Side-chain swaps in a minibinder against acyl carrier protein

The target is acyl carrier protein from Microbacteriaceae.

Target sequence: MKTIVPTSEHIASWIISRVAAYGEIDPGTFTVDTSLADLGFNSVYALTLCGDIEDAYDIDVDPTIIWDHPTIRGLASAVHEKIGHV

Starting binder sequence: SNLNINDDNLTMDDLQELADDGMDRYMKVKALLEAVEAAEEEEEEESASAAALRRRLRRLKRRLRRIQRKIKKYYARQS

The two are predicted to dock like this:
Amino acid sequence: MKTIVPTSEHIASWIISRVAAYGEIDPGTFTVDTSLADLGFNSVYALTLCGDIEDAYDIDVDPTIIWDHPTIRGLASAVHEKIGHV
Amino acid sequence: SNLNINDDNLTMDDLQELADDGMDRYMKVKALLEAVEAAEEEEEEESASAAALRRRLRRLKRRLRRIQRKIKKYYARQS
């Protein structure tokens, strides 16, 4: 049984891989502080990322979360906090 | 829009339209619920309006998850 809560850093790394995959972009071309809006995120990518987060971490995530936390660093911190409050 | 989420031939443009519309509706109902809940801080009980808006948000979120699964299915077809 897995009881380890991933760190914010592990969550951020996972989100980087998802963002790179959705946008078909090299993960070396952006950072955890790059605005997700500047990466071309739209409603399709927001829904995909939100659903993947819910499935990966078994939490309930508001689909508007990326507008509230528009960088990977902030998003990862918000997800980490959500895991702790479940 | 006359798009049918159950159509097996949805294009990415169709899915973008469904996602945009779904997100817009979700955001509007969420804003209404937040306004109602702010007013409810003066009362101890949830109003019927707040309860109805929460039910709408749950339905809208289920629809958004259906759209998301269609998007993933679309990408699987493009292999």
């Amino acid at each position: 049984m897995k009881t380890i809560v991933p760190t914010s850093e592990h969550i951020a790394s996972w989100i980087i891989s998802r963002v790179a995959a959705y946008g078909e972009i090299d993960p070396g071309t952006f950072t955890v502080d790059t605005s997700l809006a500047d990466l071309g995120f739209n409603s399709v990518y927001a829904l995909t990322l939100c659903g993947d987060i819910e499935d990966a971490y078994d939490i309930d995530v508001d689909p508007t979360i990326i507008w509230d936390h528009p960088t990977i660093r902030g998003l990862a911190s918000a997800v980490h906090e959500k895991i702790g409050h479940v | 829009s006359n798009l049918n989420i159950n159509d097996d031939n949805l294009t990415m443009d169709d899915l973008q339209e469904l996602a945009d519309d779904g997100m817009d509706r979700y955001m509007k109902v969420k804003a209404l619920l937040e306004a109602v809940e702010a007013a409810e801080e003066e009362e101890e009980e949830e109003s019927a309006s707040a309860a109805a808006l929460r039910r709408r948000l749950r339905r809208l979120k289920r629809r958004l998850r259906r759209i998301q699964r269609k998007i993933k299915k679309y990408y699987a077809r493009q292999s």

All structures and binding effects described here are computed predictions, not experimental measurements.

Step 1. The starting binder receives isoleucine in place of Leu3, tryptophan in place of Tyr26 and arginine in place of Gln68. Leu3, in a loop, makes no lasting contact; Tyr26 (first helix) lies against target Asp62, Pro63 and Thr64, and Gln68 (second helix) against target Leu47 and Gly51. The variant ranks higher and becomes the parent, the best design so far and the basis for further swaps. Ile3 stays free, and Trp26 covers Asp62 and Pro63. Arg68 keeps glutamine's contacts and adds target Thr48 and salt bridges to Asp52 and Asp55. This charge pairing plausibly helps, though no swap is tested alone.

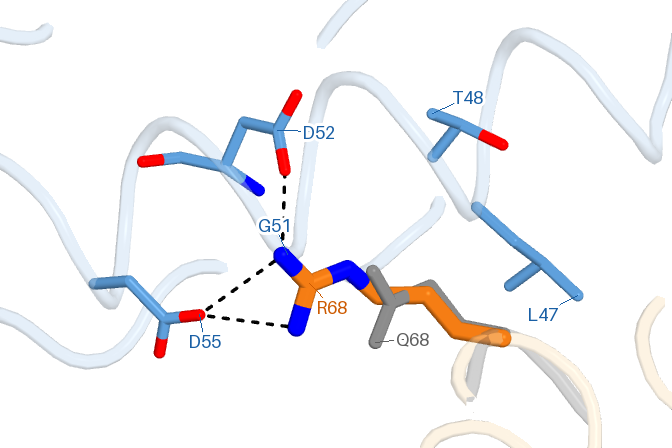
Arginine in place of Gln68 near target Leu47, Thr48, Gly51, Asp52 and Asp55, with the old side chain gray, the new one orange and target residues blue. The close-ups each come from a single predicted structure, whose polar contacts are dashed; the text goes by what most predictions agree on, which may be fewer bonds.

Step 2. Phenylalanine goes in place of Ala19, histidine in place of Lys30 and tryptophan in place of Ile71. Ala19 meets target Ser43 and Val44, Lys30 pairs with Asp62, and Ile71 rests on Val44. Predicted affinity falls sharply. The complex cannot be modelled reliably, so the new contacts are unknown. Large rings may crowd Val44, and histidine, mostly uncharged, is a poor substitute in a salt bridge.

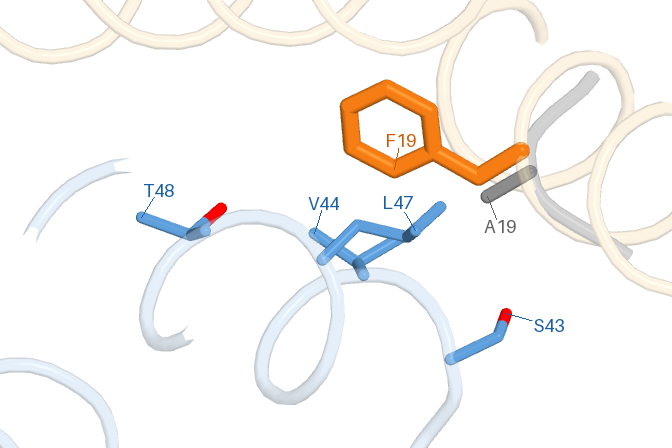
Phenylalanine in place of Ala19, with target Ser43, Val44, Leu47 and Thr48.

Step 3. The swaps are leucine in place of Gln16 and tyrosine in place of Ile71, both of which touch target Val44 in the parent. This design ranks far lower, again without a dependable binding geometry. An aromatic ring at binder position 71 is common to this step and the previous one, suggesting limited room there, although Leu16 may contribute.

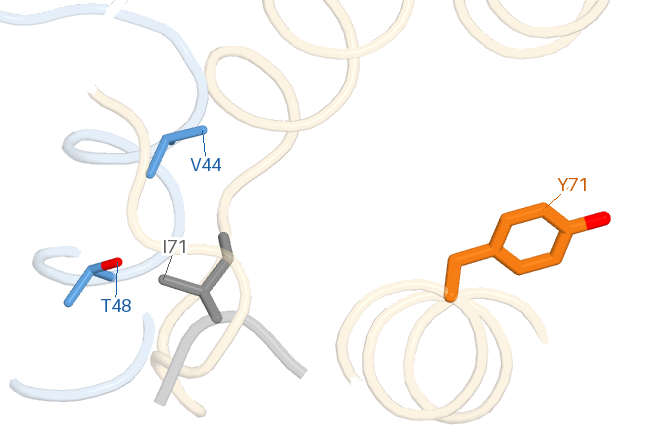
Tyrosine in place of Ile71, laid onto the parent's pose, with target Val44 and Thr48.

Step 4. Isoleucine is put in place of Trp26, which covers target Asp62 and Pro63, and asparagine in place of Lys72, which has no stable partner. The variant underperforms in silico by a wide margin. Ile26 only grazes target Thr64, and binder Lys61 loses its salt bridges to Glu54 and Asp60 and its hydrogen bond to the Val61 backbone. The broad ring may help seat the binder along this target loop.

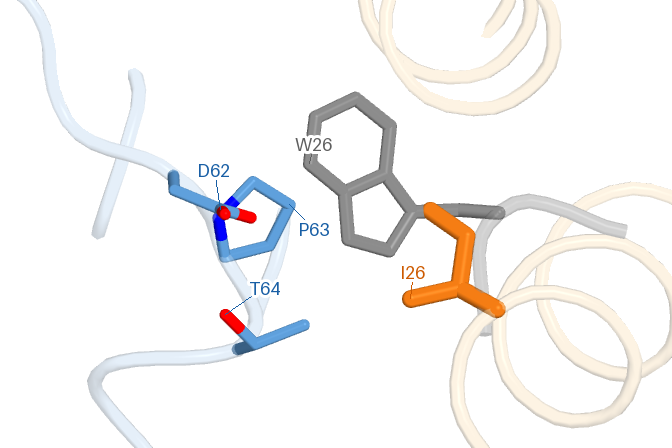
Isoleucine in place of Trp26, with target Asp62, Pro63 and Thr64.

Step 5. This step has arginine in place of Lys61 and isoleucine in place of Arg68. Lys61 engages target Glu54, Asp60, Val61 and Pro63, while Arg68 spans Leu47, Thr48, Gly51, Asp52 and Asp55. The design ranks lower. Arg61 stays on Pro63 but pairs with Asp62 instead, and Ile68 retains only Leu47. Binder Lys72 picks up Asp55, apparently too little to offset the lost salt bridges.

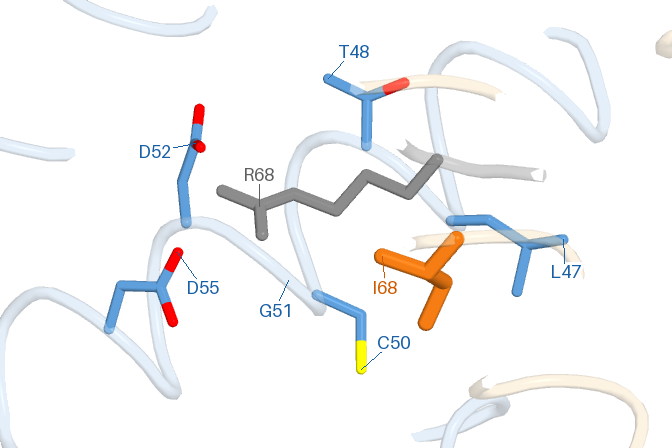
Isoleucine in place of Arg68, with target Leu47, Thr48, Cys50, Gly51, Asp52 and Asp55.

Step 6. The binder takes valine in place of Trp26, asparagine in place of Met27 and histidine in place of Lys61. The old residues touch, respectively, target Asp62 and Pro63; Thr64 and Trp67; and Glu54, Asp60, Val61 and Pro63. Predicted affinity falls. Val26 shifts to Thr64, which Asn27 scarcely reaches. His61 keeps Pro63 and hydrogen-bonds to Asp62 but forms no salt bridge. Lost charge and reduced nonpolar coverage could both matter.

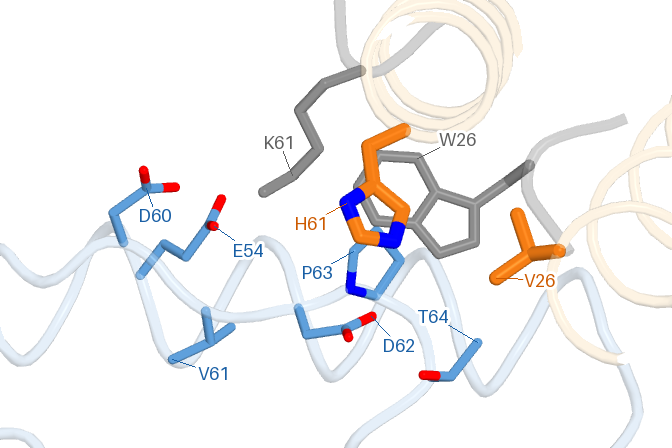
Histidine in place of Lys61 and valine in place of Trp26, with target Glu54 and the Asp60 to Thr64 loop.

Step 7. The first helix gets phenylalanine in place of Met23 and arginine in place of Met27. Both methionines touch target Thr64 and Trp67, and Met23 also meets Leu47 and Pro63. The variant outperforms the parent in silico, and both swaps are carried forward. Phe23 gives up Thr64 but adds Ser43 and Ala46, while Arg27 only brushes Thr64 and Trp67. A rigid ring filling this largely nonpolar patch is the likelier cause, though its effect is not isolated.

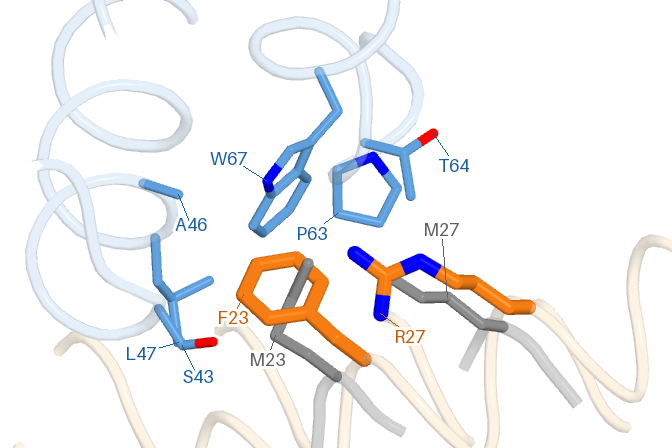
Phenylalanine in place of Met23 and arginine in place of Met27, with target Ser43, Ala46, Leu47, Pro63, Thr64 and Trp67.

Step 8. The swaps are phenylalanine in place of Trp26, proline in place of Glu46 and methionine in place of Leu64. Trp26 lies on target Asp62 and Pro63, Leu64 lies on Leu47 and Pro63, and Glu46 is off the interface. The result ranks lower. Phe26 and Met64 preserve those contacts, Phe26 adding Thr64, but binder Lys61 lets go of Glu54 and the Val61 backbone while gaining Asp62. That shift may be costly, and proline could also disturb the second helix.

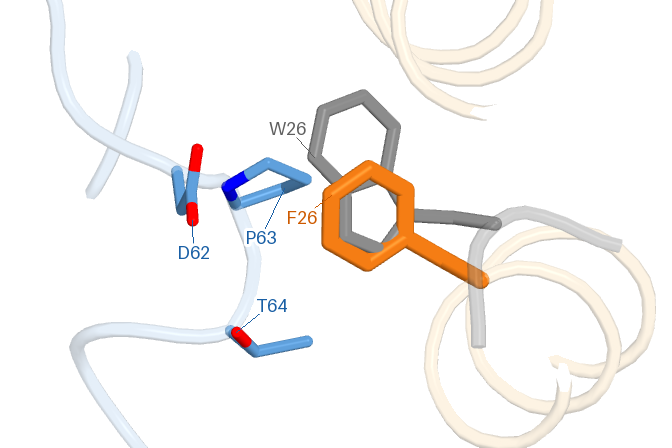
Phenylalanine in place of Trp26, with target Asp62, Pro63 and Thr64.

Step 9. Aspartate goes in place of Asn4, in a loop, and arginine in place of Glu17, in the first helix; neither original engages the target. Predicted affinity is essentially unchanged, and the parent is kept. The new side chains also find no partners, which probably explains why their charges matter so little.

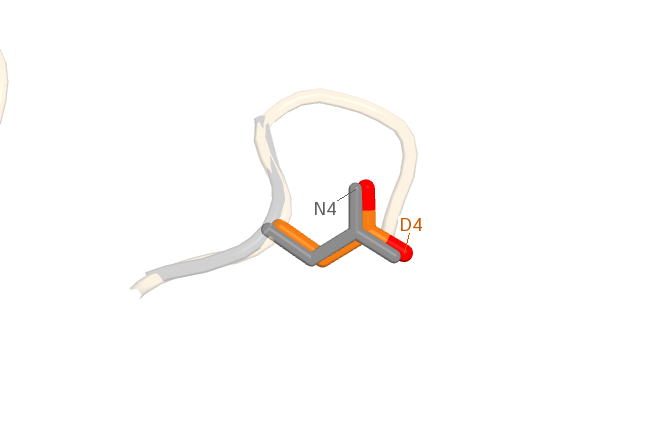
Aspartate in place of Asn4, with no target residue near enough to draw.

Step 10. This design carries valine in place of Ala19, tryptophan in place of Phe23 and valine in place of Ile71. Ala19 touches target Ser43, Ile71 touches Val44, and Phe23 sits among Ser43, Ala46, Leu47, Pro63 and Trp67. It ranks far lower. Val19 adds Val44 and Leu47, Trp23 loses Pro63, and Val71 stays on Val44. The contacts do not clearly explain so large a drop; extra bulk at 19 and 23 may compromise the fit.

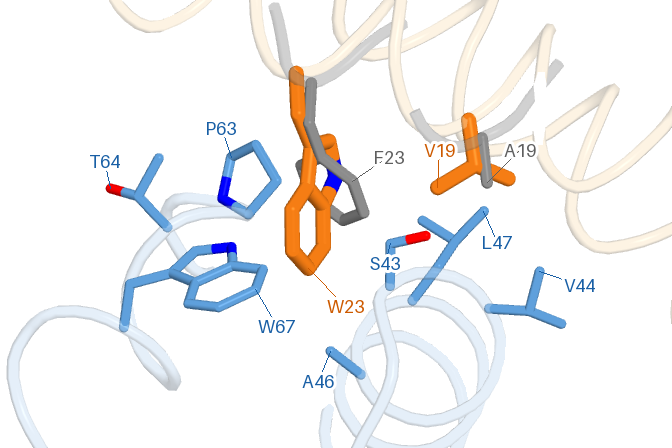
Tryptophan in place of Phe23 and valine in place of Ala19, with target Ser43, Val44, Ala46, Leu47, Pro63, Thr64 and Trp67.

Step 11. Glutamate is put in place of Gln16, which meets target Asn42 and Val44, and alanine in place of Asp24, which has no regular partner. The variant ranks about level with the parent and is not adopted. Glu16 keeps Val44 but not Asn42, and Ala24 remains free, suggesting that the Asn42 contact is dispensable.

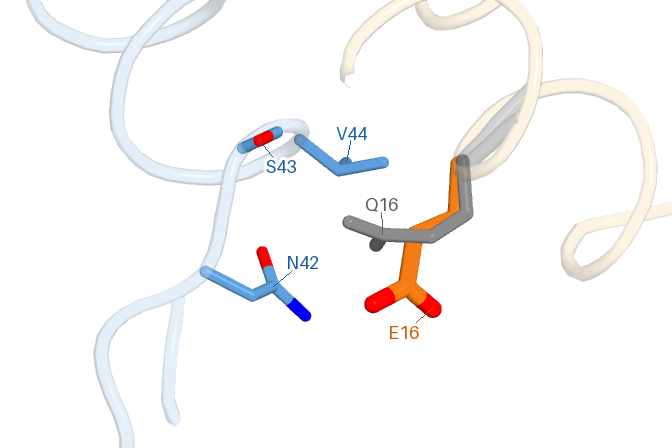
Glutamate in place of Gln16, with target Asn42, Ser43 and Val44.

Step 12. The binder gets phenylalanine in place of Arg27, which lightly touches target Thr64 and Trp67, and glycine in place of the noncontacting Glu41. In silico, it underperforms. Phe27 settles against Trp67, but binder Phe23 and Trp26 both leave Pro63, and Trp26 also leaves Asp62. The added ring may draw its neighbours out of position, and glycine may loosen the first helix.

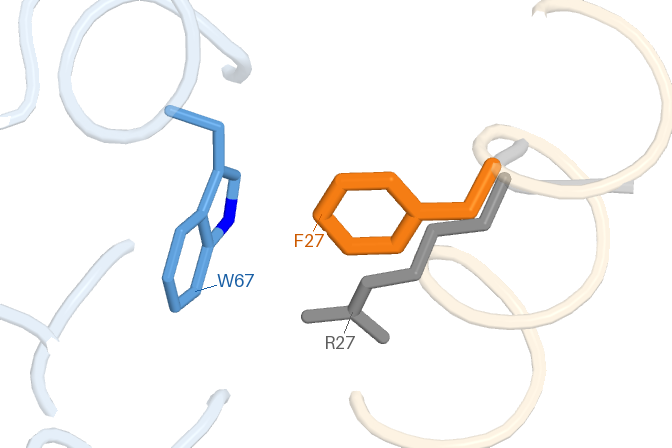
Phenylalanine in place of Arg27, with target Trp67 and the parent laid onto the new pose.

Step 13. The swaps are tyrosine in place of Leu15, tyrosine in place of Lys61 and asparagine in place of Arg65. Leu15 skims target Val44. Lys61 and Arg65 both pair with Glu54 and Asp60, and Lys61 also contacts Val61 and Pro63. Predicted affinity falls steeply. Tyr15 remains marginal, Tyr61 keeps Pro63 and hydrogen-bonds to Glu54, and Asn65 hardly reaches Glu54. Binder Arg68 also loses Asp52. Neutral side chains seem unable to replace the charges facing this acidic patch.

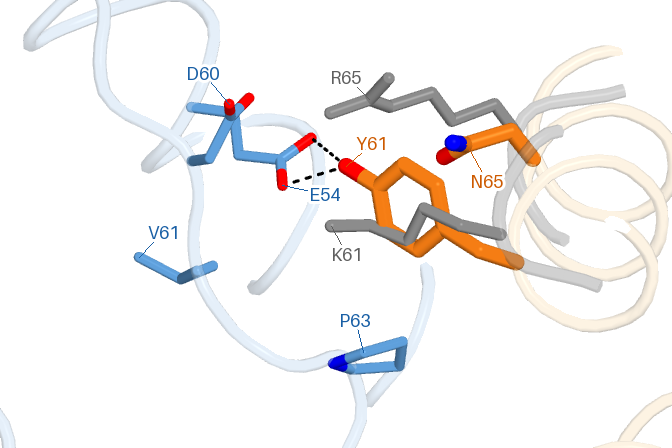
Tyrosine in place of Lys61 and asparagine in place of Arg65, with target Glu54, Asp60, Val61 and Pro63.

Step 14. Histidine goes in place of Leu64, which rests on target Leu47 and Pro63, and alanine in place of Arg68, which touches Leu47 and Gly51 and pairs with Asp52 and Asp55. The design ranks much lower. His64 keeps only Leu47, and Ala68 makes faint contact with Leu47 and Thr48. A polar ring on a nonpolar surface and the missing salt bridges are both plausible causes.

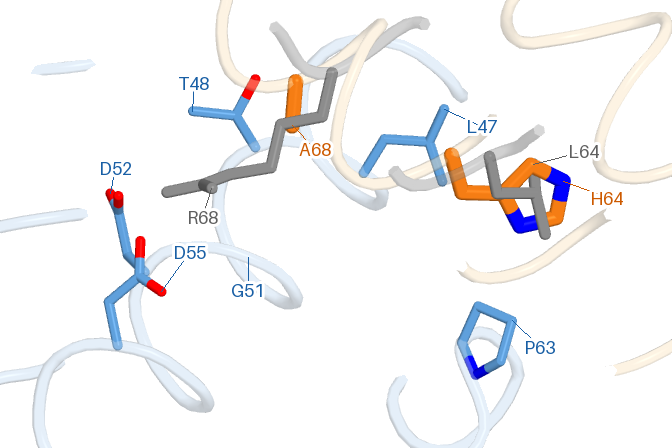
Alanine in place of Arg68 and histidine in place of Leu64, with target Leu47, Thr48, Gly51, Asp52, Asp55 and Pro63.

Step 15. Two starting residues return: methionine in place of Phe23, which spans target Ser43, Ala46, Leu47, Pro63 and Trp67, and tyrosine in place of Trp26, which covers Asp62 and Pro63. The variant underperforms in silico. Met23 trades Ala46 for Thr64, Tyr26 adds Thr64 and a hydrogen bond to Asp62, and binder Lys61 loses Glu54. The Phe23 and Trp26 pair appears to fit better, though their individual shares are unresolved.

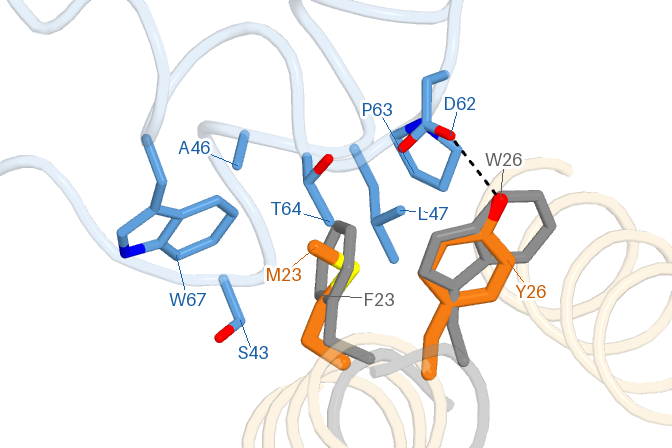
Methionine in place of Phe23 and tyrosine in place of Trp26, with target Ser43, Ala46, Leu47, Asp62, Pro63, Thr64 and Trp67.

Step 16. Glutamate in place of Gln16 and alanine in place of Asp24 recur, now with arginine in place of Glu34. Of the originals, only Gln16 touches the target, at Asn42 and Val44. The ranking hardly moves, and the parent stands. Glu16 again keeps only Val44, while Ala24 and Arg34 have no partners. Comparison with step 11 suggests that reversing the charge at 34 does little.

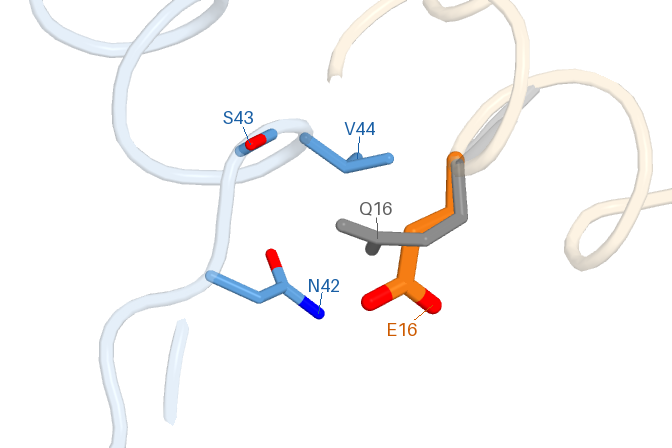
Glutamate in place of Gln16, beside target Asn42, Ser43 and Val44.

Step 17. The binder takes phenylalanine in place of Gln16, histidine in place of Trp26 and glutamine in place of Arg27. Gln16 meets target Asn42 and Val44, Trp26 covers Asp62 and Pro63, and Arg27 grazes Thr64 and Trp67. A large fall in predicted affinity follows. Phe16 keeps glutamine's contacts, His26 moves to Thr64, and Gln27 just reaches Trp67. Binder Phe23, Lys30 and Lys61 lose target Pro63, Asp62 and Glu54, respectively. As in step 4, a smaller residue at 26 may unsettle its surroundings.

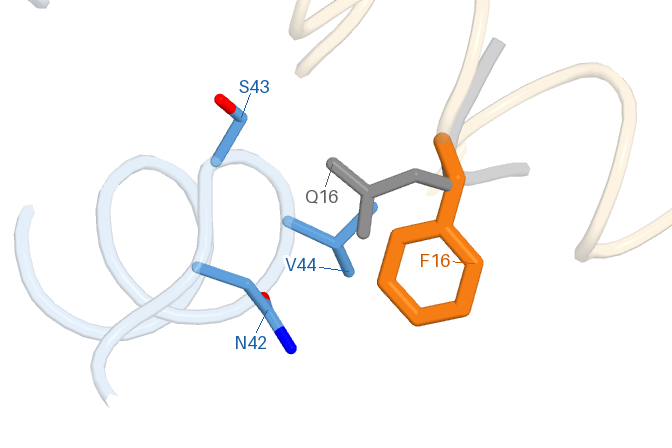
Phenylalanine in place of Gln16, with target Asn42, Ser43 and Val44.

Step 18. This step has tryptophan in place of Phe23, glutamate in place of Arg65 and aspartate in place of Arg68. Phe23 occupies the patch around target Leu47 and Trp67, Arg65 pairs with Glu54 and Asp60, and Arg68 with Asp52 and Asp55. The variant ranks far below the parent. Trp23 loses Leu47, Glu65 sits near the like-charged Glu54, and Asp68 only skims Leu47, Thr48 and Gly51. Replacing salt bridges with repulsion probably accounts for much of the loss.

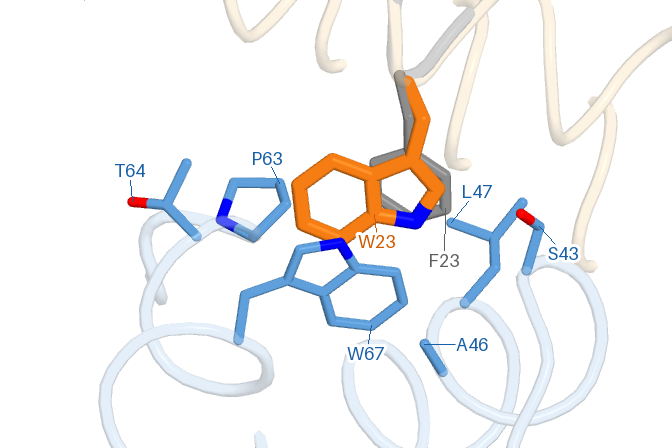
Tryptophan in place of Phe23, with target Ser43, Ala46, Leu47, Pro63, Thr64 and Trp67.

Step 19. The swaps are histidine in place of Phe23, alanine in place of Ile71 and arginine in place of Lys72. Phe23 touches target Ser43, Ala46, Leu47, Pro63 and Trp67, Ile71 rests on Val44, and Lys72 is at the margin of Asp55. The design underperforms heavily in silico. His23 meets only Thr64 and Trp67, and Ala71 scarcely reaches Val44 and Thr48. Arg72 gains Thr48 and Asp52, but binder Arg68 loses Asp52. Reduced nonpolar packing is the likely cost.

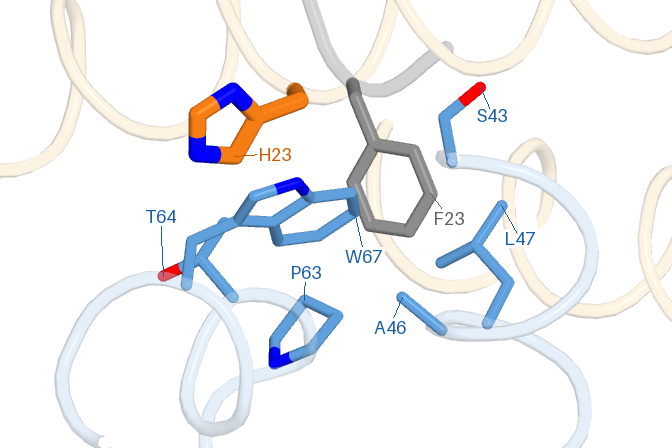
Histidine in place of Phe23, with target Ser43, Ala46, Leu47, Pro63, Thr64 and Trp67.

The best design overall is that of step 7, carrying Ile3, Phe23, Trp26, Arg27 and Arg68. It ranks higher than the start, and its interface is predicted with confidence.

Final binder sequence: SNININDDNLTMDDLQELADDGFDRWRKVKALLEAVEAAEEEEEEESASAAALRRRLRRLKRRLRRIRRKIKKYYARQS

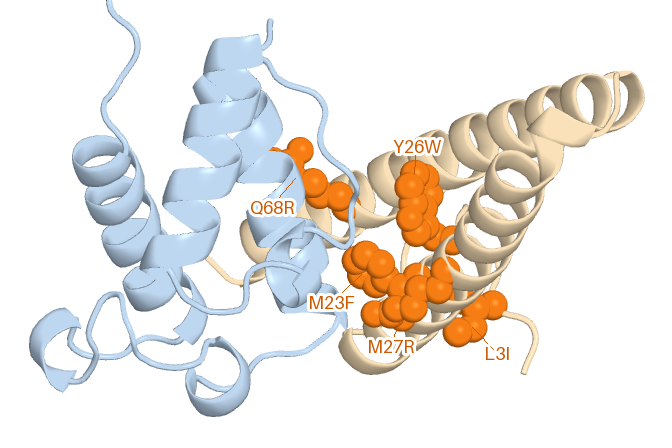
The final complex, with the target pale blue, the binder pale orange and side chains that differ from the start as orange spheres.

The predictions favor a well-fitted nonpolar centre bordered by positive charge, although most positions were only changed alongside others. Binder Phe23 suits the patch formed by target Ser43, Ala46, Leu47, Pro63 and Trp67, and Trp26 suits Asp62 and Pro63. Aliphatic binder residues complete the surface: Leu64 and Ile67 on Leu47, Met12 and Ile71 on Val44, and the small Ala19 on Ser43, which also hydrogen-bonds to binder Asp20.

The target's acidic residues call for long, basic side chains: binder Lys61 and Arg65 for Glu54 and Asp60, Arg68 for Asp52 and Asp55, and Lys30 for Asp62. Even arginine at 61 does not reproduce lysine's contacts.

The predictions argue against neutral or acidic replacements at those basic positions, smaller side chains at 26, histidine or tryptophan at 23, added bulk at 19, and either aromatic or shortened side chains at 71. Proline and glycine within the helices are also suspect. Charge changes away from the interface, at binder positions 4, 17, 24 and 34, leave predicted affinity about the same.